Designing a nanobody against an anti-sigma factor antagonist

The target is an anti-sigma factor antagonist from Verrucomicrobiota: MKIEHDGTNLRVSEIGELNAVNASQFRDEVRAAMPRTPTSIEIDLTDTKFVDSSGLGALFALYKAANHSRDGVTLRLLNPRPPIQQLFELTQLHQLYEIARR

The starting nanobody, numbered sequentially along its chain, is: QVQLQESGGGLVQAGGSLRLSCAASGIAFNKTPMAWYRQTPGKQRERIAIIISPEFTLYVDSVKGRFTISRDDAKNTMYLQMNSLIPEDTAVYYCNLIKNTRRQPEEFWGRGTQVTVSS

Here is the predicted structure of the unmutated complex.
């Protein structure tokens, strides 16, 4: 997992799977890396082969943490594979995060 | 194969409480996202609560603080405790389960249970 800053924009990439083994570490590391006033948080799922319910929980928890400030942080999920995008749509995570291709 | 059966609906006066249950069969229960939806005639189904893991639940604002989603994995049963009911809560309530697999997630629905809140 790689975390990069561009000013107040945070990008997380190189996520192979998001599952029970790493979901808490993912959540805690992204929260710790979050700027005080983030503009965007982008989770790049290009390399991601699977997301389980713990991974979903981490994404929902990150949404709650980002919205704690009440101001519009842009939250994006980049390049999910079709089964993972369907999982996001069925759980309506796509209403909390913008799903994008880049 | 996977079947969901809701129960606990009925008629209740405003201010009252109900507890809905959703029994699941045909699946090894745990680690699956589950949700409660409701639908009034002429409107789309609305997800009102979701439980993704033991530590994570989410509610729509209209039910937050009044409704509590929970589950008992040993009994393969999800619950919705509904308190301080108002007539606007009148709807058919549906249980939803998402079976997550590495190939493609599958969605399952119960038949629904009617909740009617009288003024």

All structures and binding effects described here come from computation, not from measurement.

Round 1. What follows from changing the nanobody's arginine 103 to asparagine, in CDR3?

Prediction: The variant ranks about level with the starting design, which remains the parent sequence. Both side chains only graze target Pro83, so this position seems to contribute little.

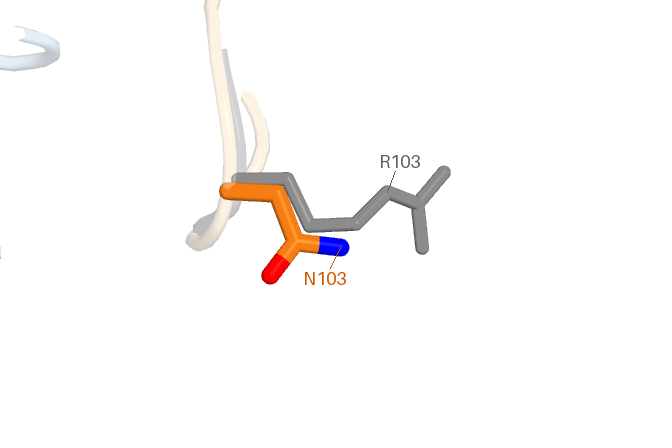
Arginine 103 to asparagine, with no target residue near enough to draw; close-ups show old side chains in gray, new ones in orange and target residues in blue. Each close-up shows one of several predicted models, with close polar atoms joined by dashes; the text follows the consensus of the predictions, so the two can differ.

Round 2. How does the nanobody respond to changing isoleucine 98 to phenylalanine, also in CDR3?

Prediction: It is predicted to bind more weakly, and the substitution is dropped. Isoleucine rests against Leu90 and Thr91 on a target helix. The ring keeps only Leu90, and binder Asn100 loses target Leu87, suggesting that the extra bulk disturbs the loop's fit.

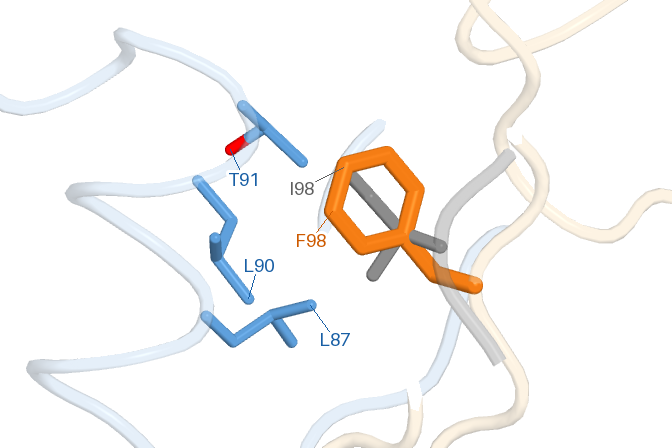
Isoleucine 98 to phenylalanine, beside target Leu87, Leu90 and Thr91.

Round 3. What if CDR3 takes isoleucine 98 to methionine, asparagine 100 to phenylalanine and arginine 102 to leucine?

Prediction: This combination ranks far worse and is discarded. In the parent, Asn100 hydrogen-bonds to the backbone of target Val51, and Arg102 forms a salt bridge with target Glu17. Their hydrophobic replacements can do neither, which may matter, but the variant cannot be placed reliably on the target, so its contacts are unknown.

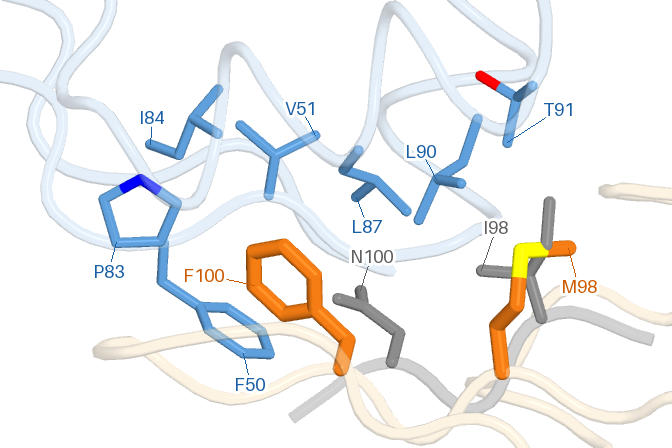
Asparagine 100 to phenylalanine and isoleucine 98 to methionine, near target Phe50, Val51, Leu87 and Leu90.

Round 4. Consider leucine 58 to threonine in CDR2, with isoleucine 98 to asparagine and proline 105 to serine in CDR3. What results?

Prediction: Much weaker binding is expected, so the parent stays. The original residues cover hydrophobic parts of the target: Leu58 meets Phe60, Ile98 meets Leu90 and Thr91, and Pro105 lies along Pro83, Gln86, Leu87 and Leu90. Small polar side chains probably cover these surfaces poorly, though no trustworthy model of the complex emerges to show it.

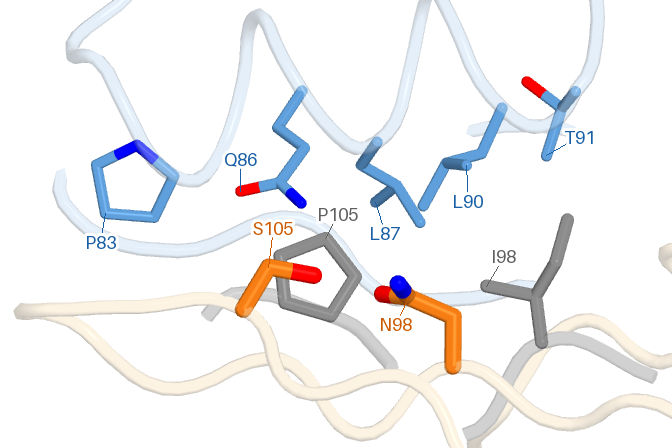
Proline 105 to serine and isoleucine 98 to asparagine, near target Pro83, Gln86, Leu87, Leu90 and Thr91.

Round 5. What is the effect of proline 33 to leucine, in CDR1?

Prediction: The variant is predicted to bind more tightly and becomes the parent sequence. Proline touches target Thr91, whereas leucine reaches Ser53 and Leu56 on another target helix. Binder Lys31 gives up a backbone hydrogen bond to target Ser53, and binder Ile50 leaves target Thr91. In this setting, the new leucine-to-leucine contact may outweigh those losses.

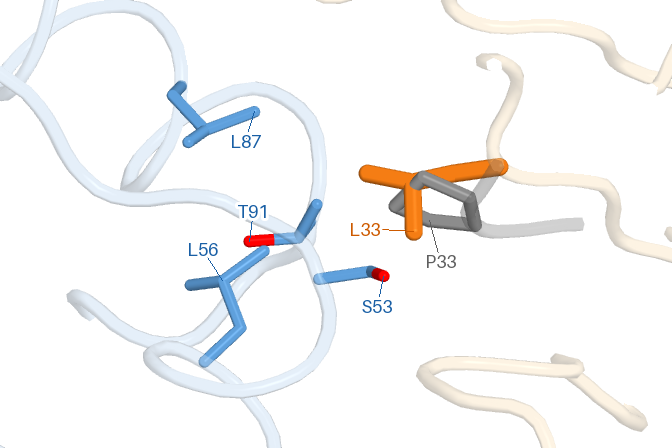
Proline 33 to leucine, among target Ser53, Leu56, Leu87 and Thr91.

Round 6. How does leucine 33 to methionine fare alongside asparagine 100 to aspartate?

Prediction: The pair ranks far worse and is not kept. Methionine retains leucine's contacts and adds target Leu87. Aspartate, however, loses Leu87 and the hydrogen bond to target Val51, and sits against target Asp52. Unlike asparagine, its side chain normally cannot donate a hydrogen bond, and the neighboring negative charges should repel. That makes it the likelier cause, although the pair is not separated.

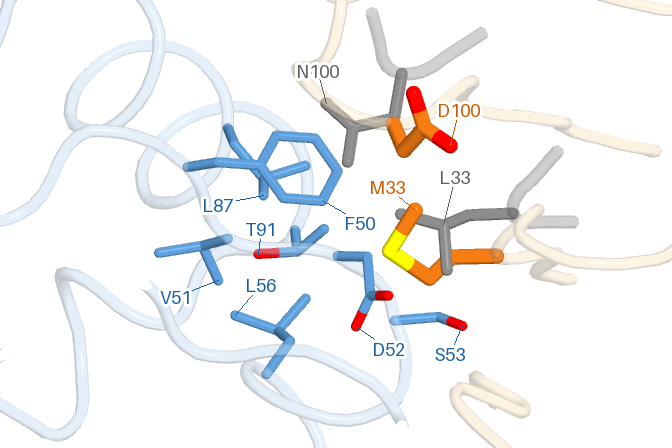
Asparagine 100 to aspartate and leucine 33 to methionine, with target Val51, Asp52, Leu56 and Leu87.

Round 7. What comes of phenylalanine 56 to isoleucine in CDR2, plus isoleucine 98 to leucine and glutamine 104 to leucine in CDR3?

Prediction: Modelled binding weakens, leaving the parent in place. Phe56 lies over target Gly57, Phe60 and Ala61, while isoleucine only skims the first two. Leu98 still meets target Leu90, and Leu104 settles against target Pro83. With contacts both lost and gained, no single substitution can be blamed.

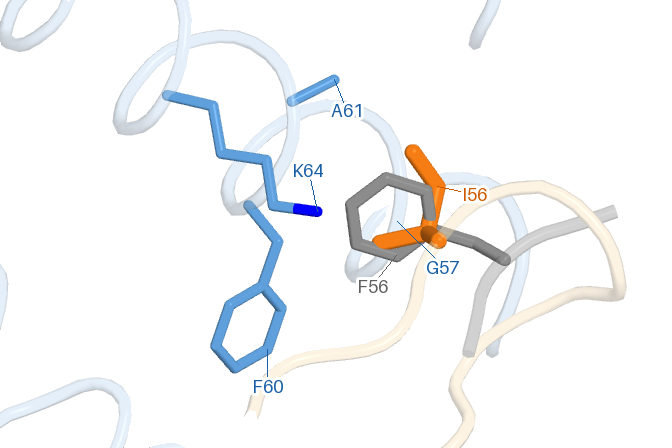
Phenylalanine 56 to isoleucine, facing target Gly57, Phe60, Ala61 and Lys64.

Round 8. Within the nanobody's CDR2, what do serine 53 to threonine and phenylalanine 56 to valine do?

Prediction: Together they rank better, and both are carried forward. Binder Thr53 brushes target Ser54 and Gly57 as well as target Ser53, which the serine already grazed. Valine keeps only target Gly57, and binder Thr57 gains a backbone hydrogen bond to target Lys64. These contacts do not clearly explain the gain, but position 56 evidently need not be aromatic.

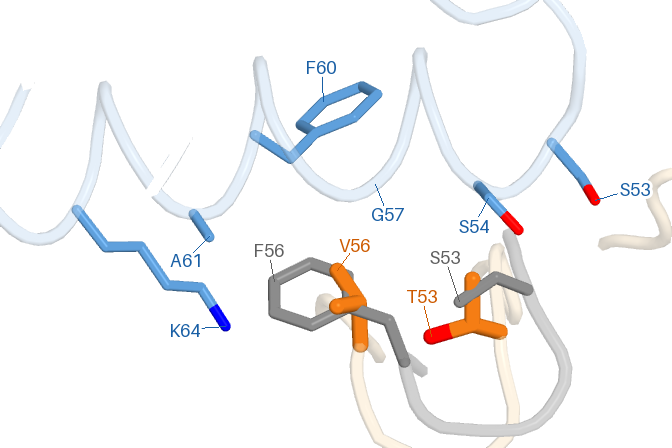
Phenylalanine 56 to valine and serine 53 to threonine, near target Ser53, Ser54, Gly57 and Phe60.

Round 9. Take glutamate 55 to aspartate in CDR2, with asparagine 100 to serine and arginine 102 to proline in CDR3. How does this compare?

Prediction: It ranks worse and is set aside. Position 55 has no lasting target contact in either form, and Ser100 preserves asparagine's interactions, including the hydrogen bond to target Val51. Proline still touches target Phe50 but cannot pair with target Glu17, so the missing salt bridge is the most plausible cost.

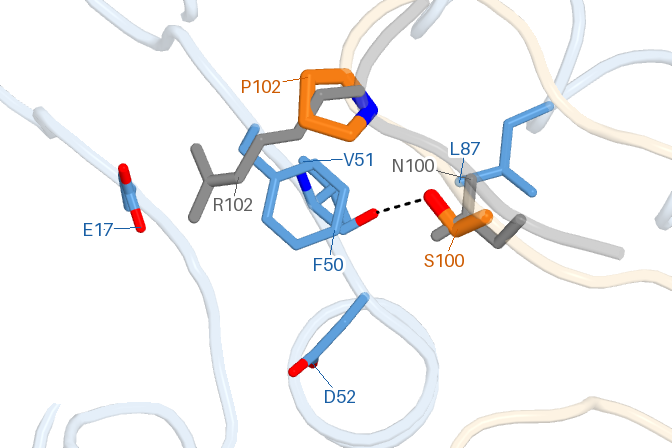
Asparagine 100 to serine and arginine 102 to proline, with target Glu17, Phe50, Val51 and Leu87.

Round 10. What happens on changing leucine 33 to proline, the starting residue?

Prediction: Computed binding is essentially unchanged, and the parent keeps leucine. Proline trades target Ser53 and Leu56 for Thr91, while binder Lys31 regains its hydrogen bond to target Ser53 and binder Ile52 picks up target Gly57. Leucine's earlier advantage therefore seems to depend on the surrounding sequence.

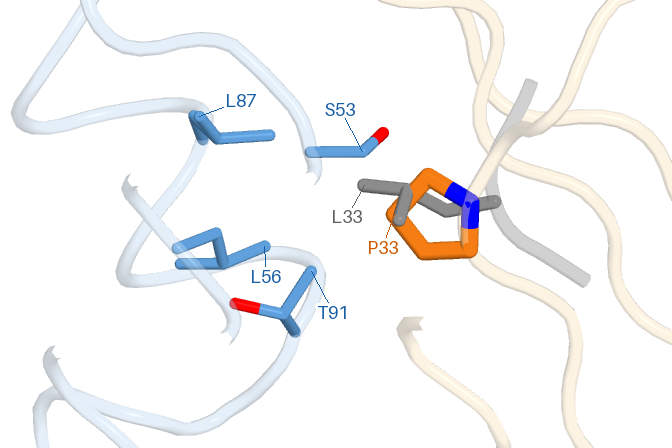
Leucine 33 to proline, among target Ser53, Leu56, Leu87 and Thr91.

Round 11. How does CDR2 take threonine 53 to asparagine, valine 56 to threonine and leucine 58 to serine?

Prediction: The variant is expected to bind more weakly and goes no further. Asn53 makes the same light contacts as before, and Thr56 adds target Phe60. Ser58 still reaches Phe60 but loses leucine's contact with target Lys64. Hydroxyl groups may be poorer partners for that aromatic ring than hydrocarbon side chains.

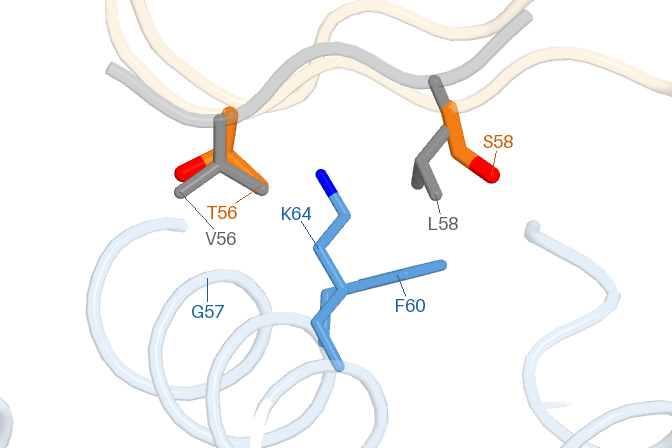
Valine 56 to threonine and leucine 58 to serine, beside target Gly57, Phe60 and Lys64.

Round 12. What about lysine 31 to glycine in CDR1, threonine 57 to isoleucine in CDR2 and glutamate 106 to phenylalanine in CDR3?

Prediction: Tighter binding is predicted, and this becomes the parent sequence. None of the new residues contacts the target consistently. Position 57 even loses its backbone hydrogen bond to target Lys64, and binder Leu58 leaves that lysine too. The contacts do not account for the improvement.

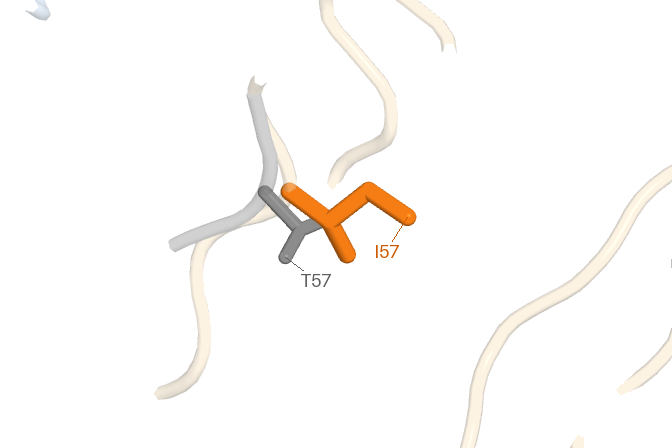
Threonine 57 to isoleucine, with no target residue near enough to draw.

Round 13. Where do arginine 102 to proline and proline 105 to alanine leave the design?

Prediction: It ranks worse, so neither is adopted. The salt bridge to target Glu17 disappears again. Alanine touches target Gln86 and hydrogen-bonds to it through the backbone, but gives up proline's contacts with target Pro83, Leu87 and Leu90. Either loss could be responsible.

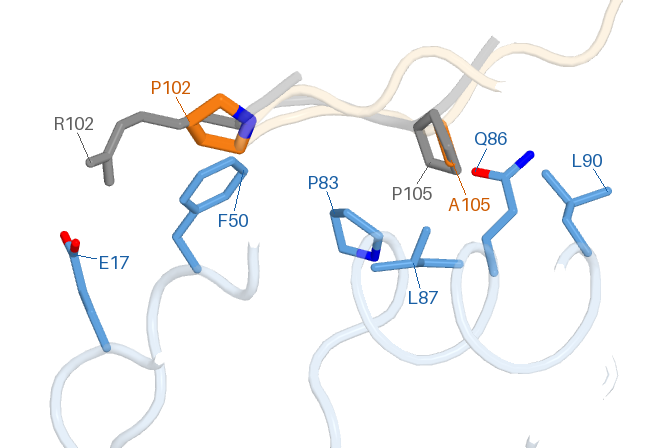
Proline 105 to alanine and arginine 102 to proline, with target Glu17, Phe50, Gln86 and Leu90.

Round 14. What is expected of isoleucine 52 to leucine and leucine 58 to histidine in CDR2, with arginine 103 to phenylalanine in CDR3?

Prediction: The trio is predicted to bind more weakly, and the parent stands. Leu52 keeps target Leu56 and Phe60 and adds Gly57, while position 103 still only grazes target Pro83. The more polar His58 leaves target Phe60 for a faint contact with Lys64, suggesting that reduced cover of the ring contributes.

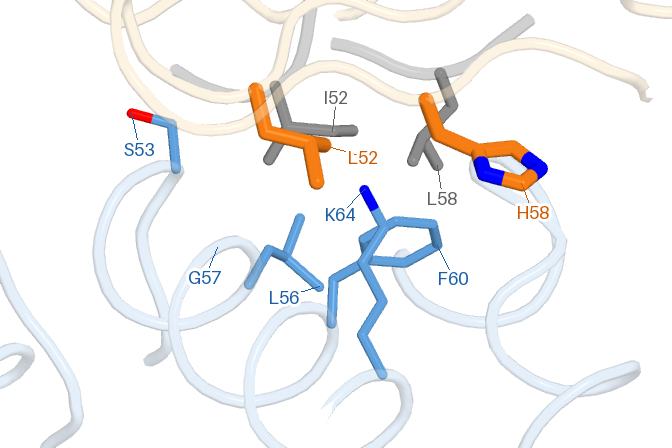
Isoleucine 52 to leucine and leucine 58 to histidine, near target Leu56, Gly57, Phe60 and Lys64.

Round 15. What does isoleucine 52 to aspartate do by itself?

Prediction: It ranks far worse and is rejected. Isoleucine nestles against target Leu56 and Phe60, whereas aspartate touches only target Ser53. Binder Ile50, Leu58 and Ile98 gain contacts and Pro105 loses one, but this rearrangement does not compensate. A charged group is probably a poor match for this hydrophobic patch.

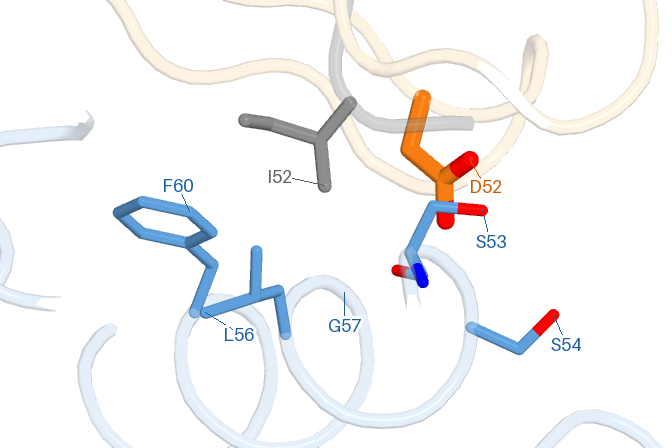
Isoleucine 52 to aspartate, facing target Ser53, Leu56, Gly57 and Phe60.

Round 16. How do leucine 33 to valine and arginine 102 to threonine perform together?

Prediction: Computed affinity falls, and both are dropped. The shorter valine only skims target Ser53, Leu56 and Thr91. Threonine keeps target Phe50 but forfeits the salt bridge with Glu17. Every variant that replaces Arg102 ranks worse, though always in company with other substitutions.

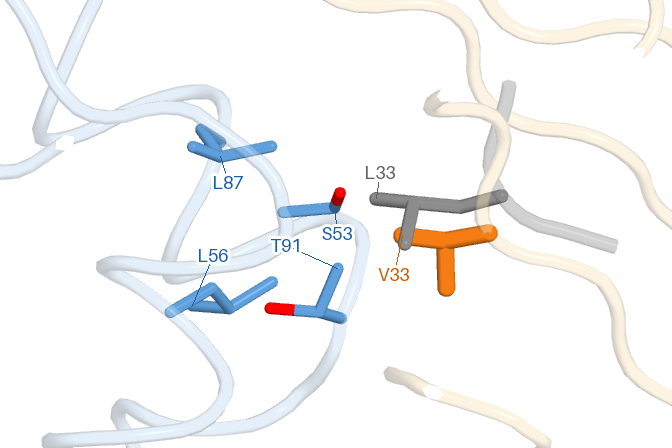
Leucine 33 to valine, among target Ser53, Leu56, Leu87 and Thr91.

Round 17. What results from isoleucine 52 to tyrosine?

Prediction: The variant is predicted to bind far more weakly, so isoleucine stays. Tyrosine meets target Leu56 and Gly57 and makes a backbone hydrogen bond with target Ser53, but loses Phe60. Binder Val56 now reaches that ring and binder Tyr37 hydrogen-bonds to target Gln92, without making up the difference. Both tyrosine and aspartate lose Phe60, suggesting that this site needs a compact hydrophobic side chain.

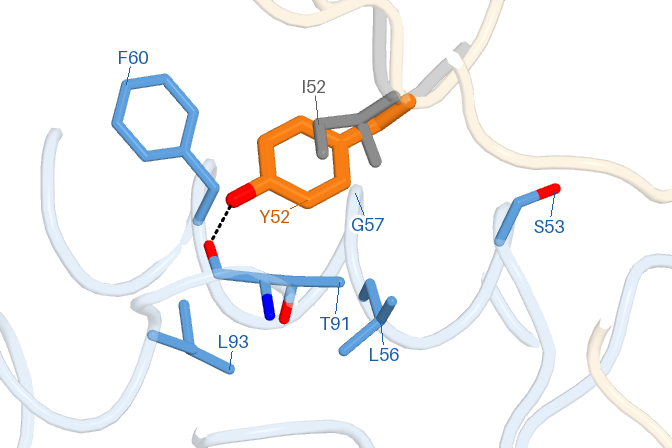
Isoleucine 52 to tyrosine, with target Ser53, Leu56, Gly57 and Phe60.

The best design overall comes from round 12. It ranks far better than the start, with a confidently modelled interface, and carries Gly31, Leu33, Thr53, Val56, Ile57 and Phe106.

Its sequence is: QVQLQESGGGLVQAGGSLRLSCAASGIAFNGTLMAWYRQTPGKQRERIAIIITPEVILYVDSVKGRFTISRDDAKNTMYLQMNSLIPEDTAVYYCNLIKNTRRQPFEFWGRGTQVTVSS

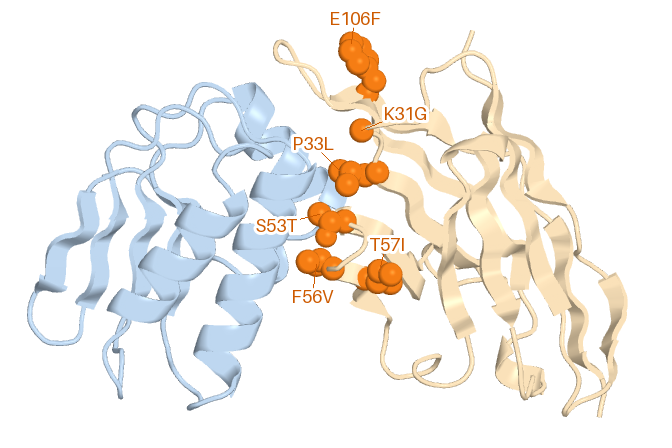
The final complex, with the target in pale blue, the nanobody in pale orange and side chains that differ from the start as orange spheres.

Against the target helix bearing Leu56, Gly57 and Phe60, the predictions favor aliphatic side chains: above all the binder's Ile52, supported by Leu58 and Val56. Binder Leu33 also reaches this helix, although proline does about as well in a later parent. On the target helix running from Pro83 to Thr91, they favor keeping binder Ile98 and Pro105, with Glu107 also touching target Leu90. Framework Arg47, never varied, hydrogen-bonds to the backbone of target Thr91.

Along the target's loops, the predictions favor a small, neutral hydrogen-bonding residue at binder position 100 for the Val51 backbone, and arginine at 102 for Glu17. They disfavor aspartate or tyrosine at binder position 52 and phenylalanine at 98. Combined substitutions also argue, less directly, against an acidic residue beside target Asp52 and against polar replacements at binder positions 58, 98 and 105.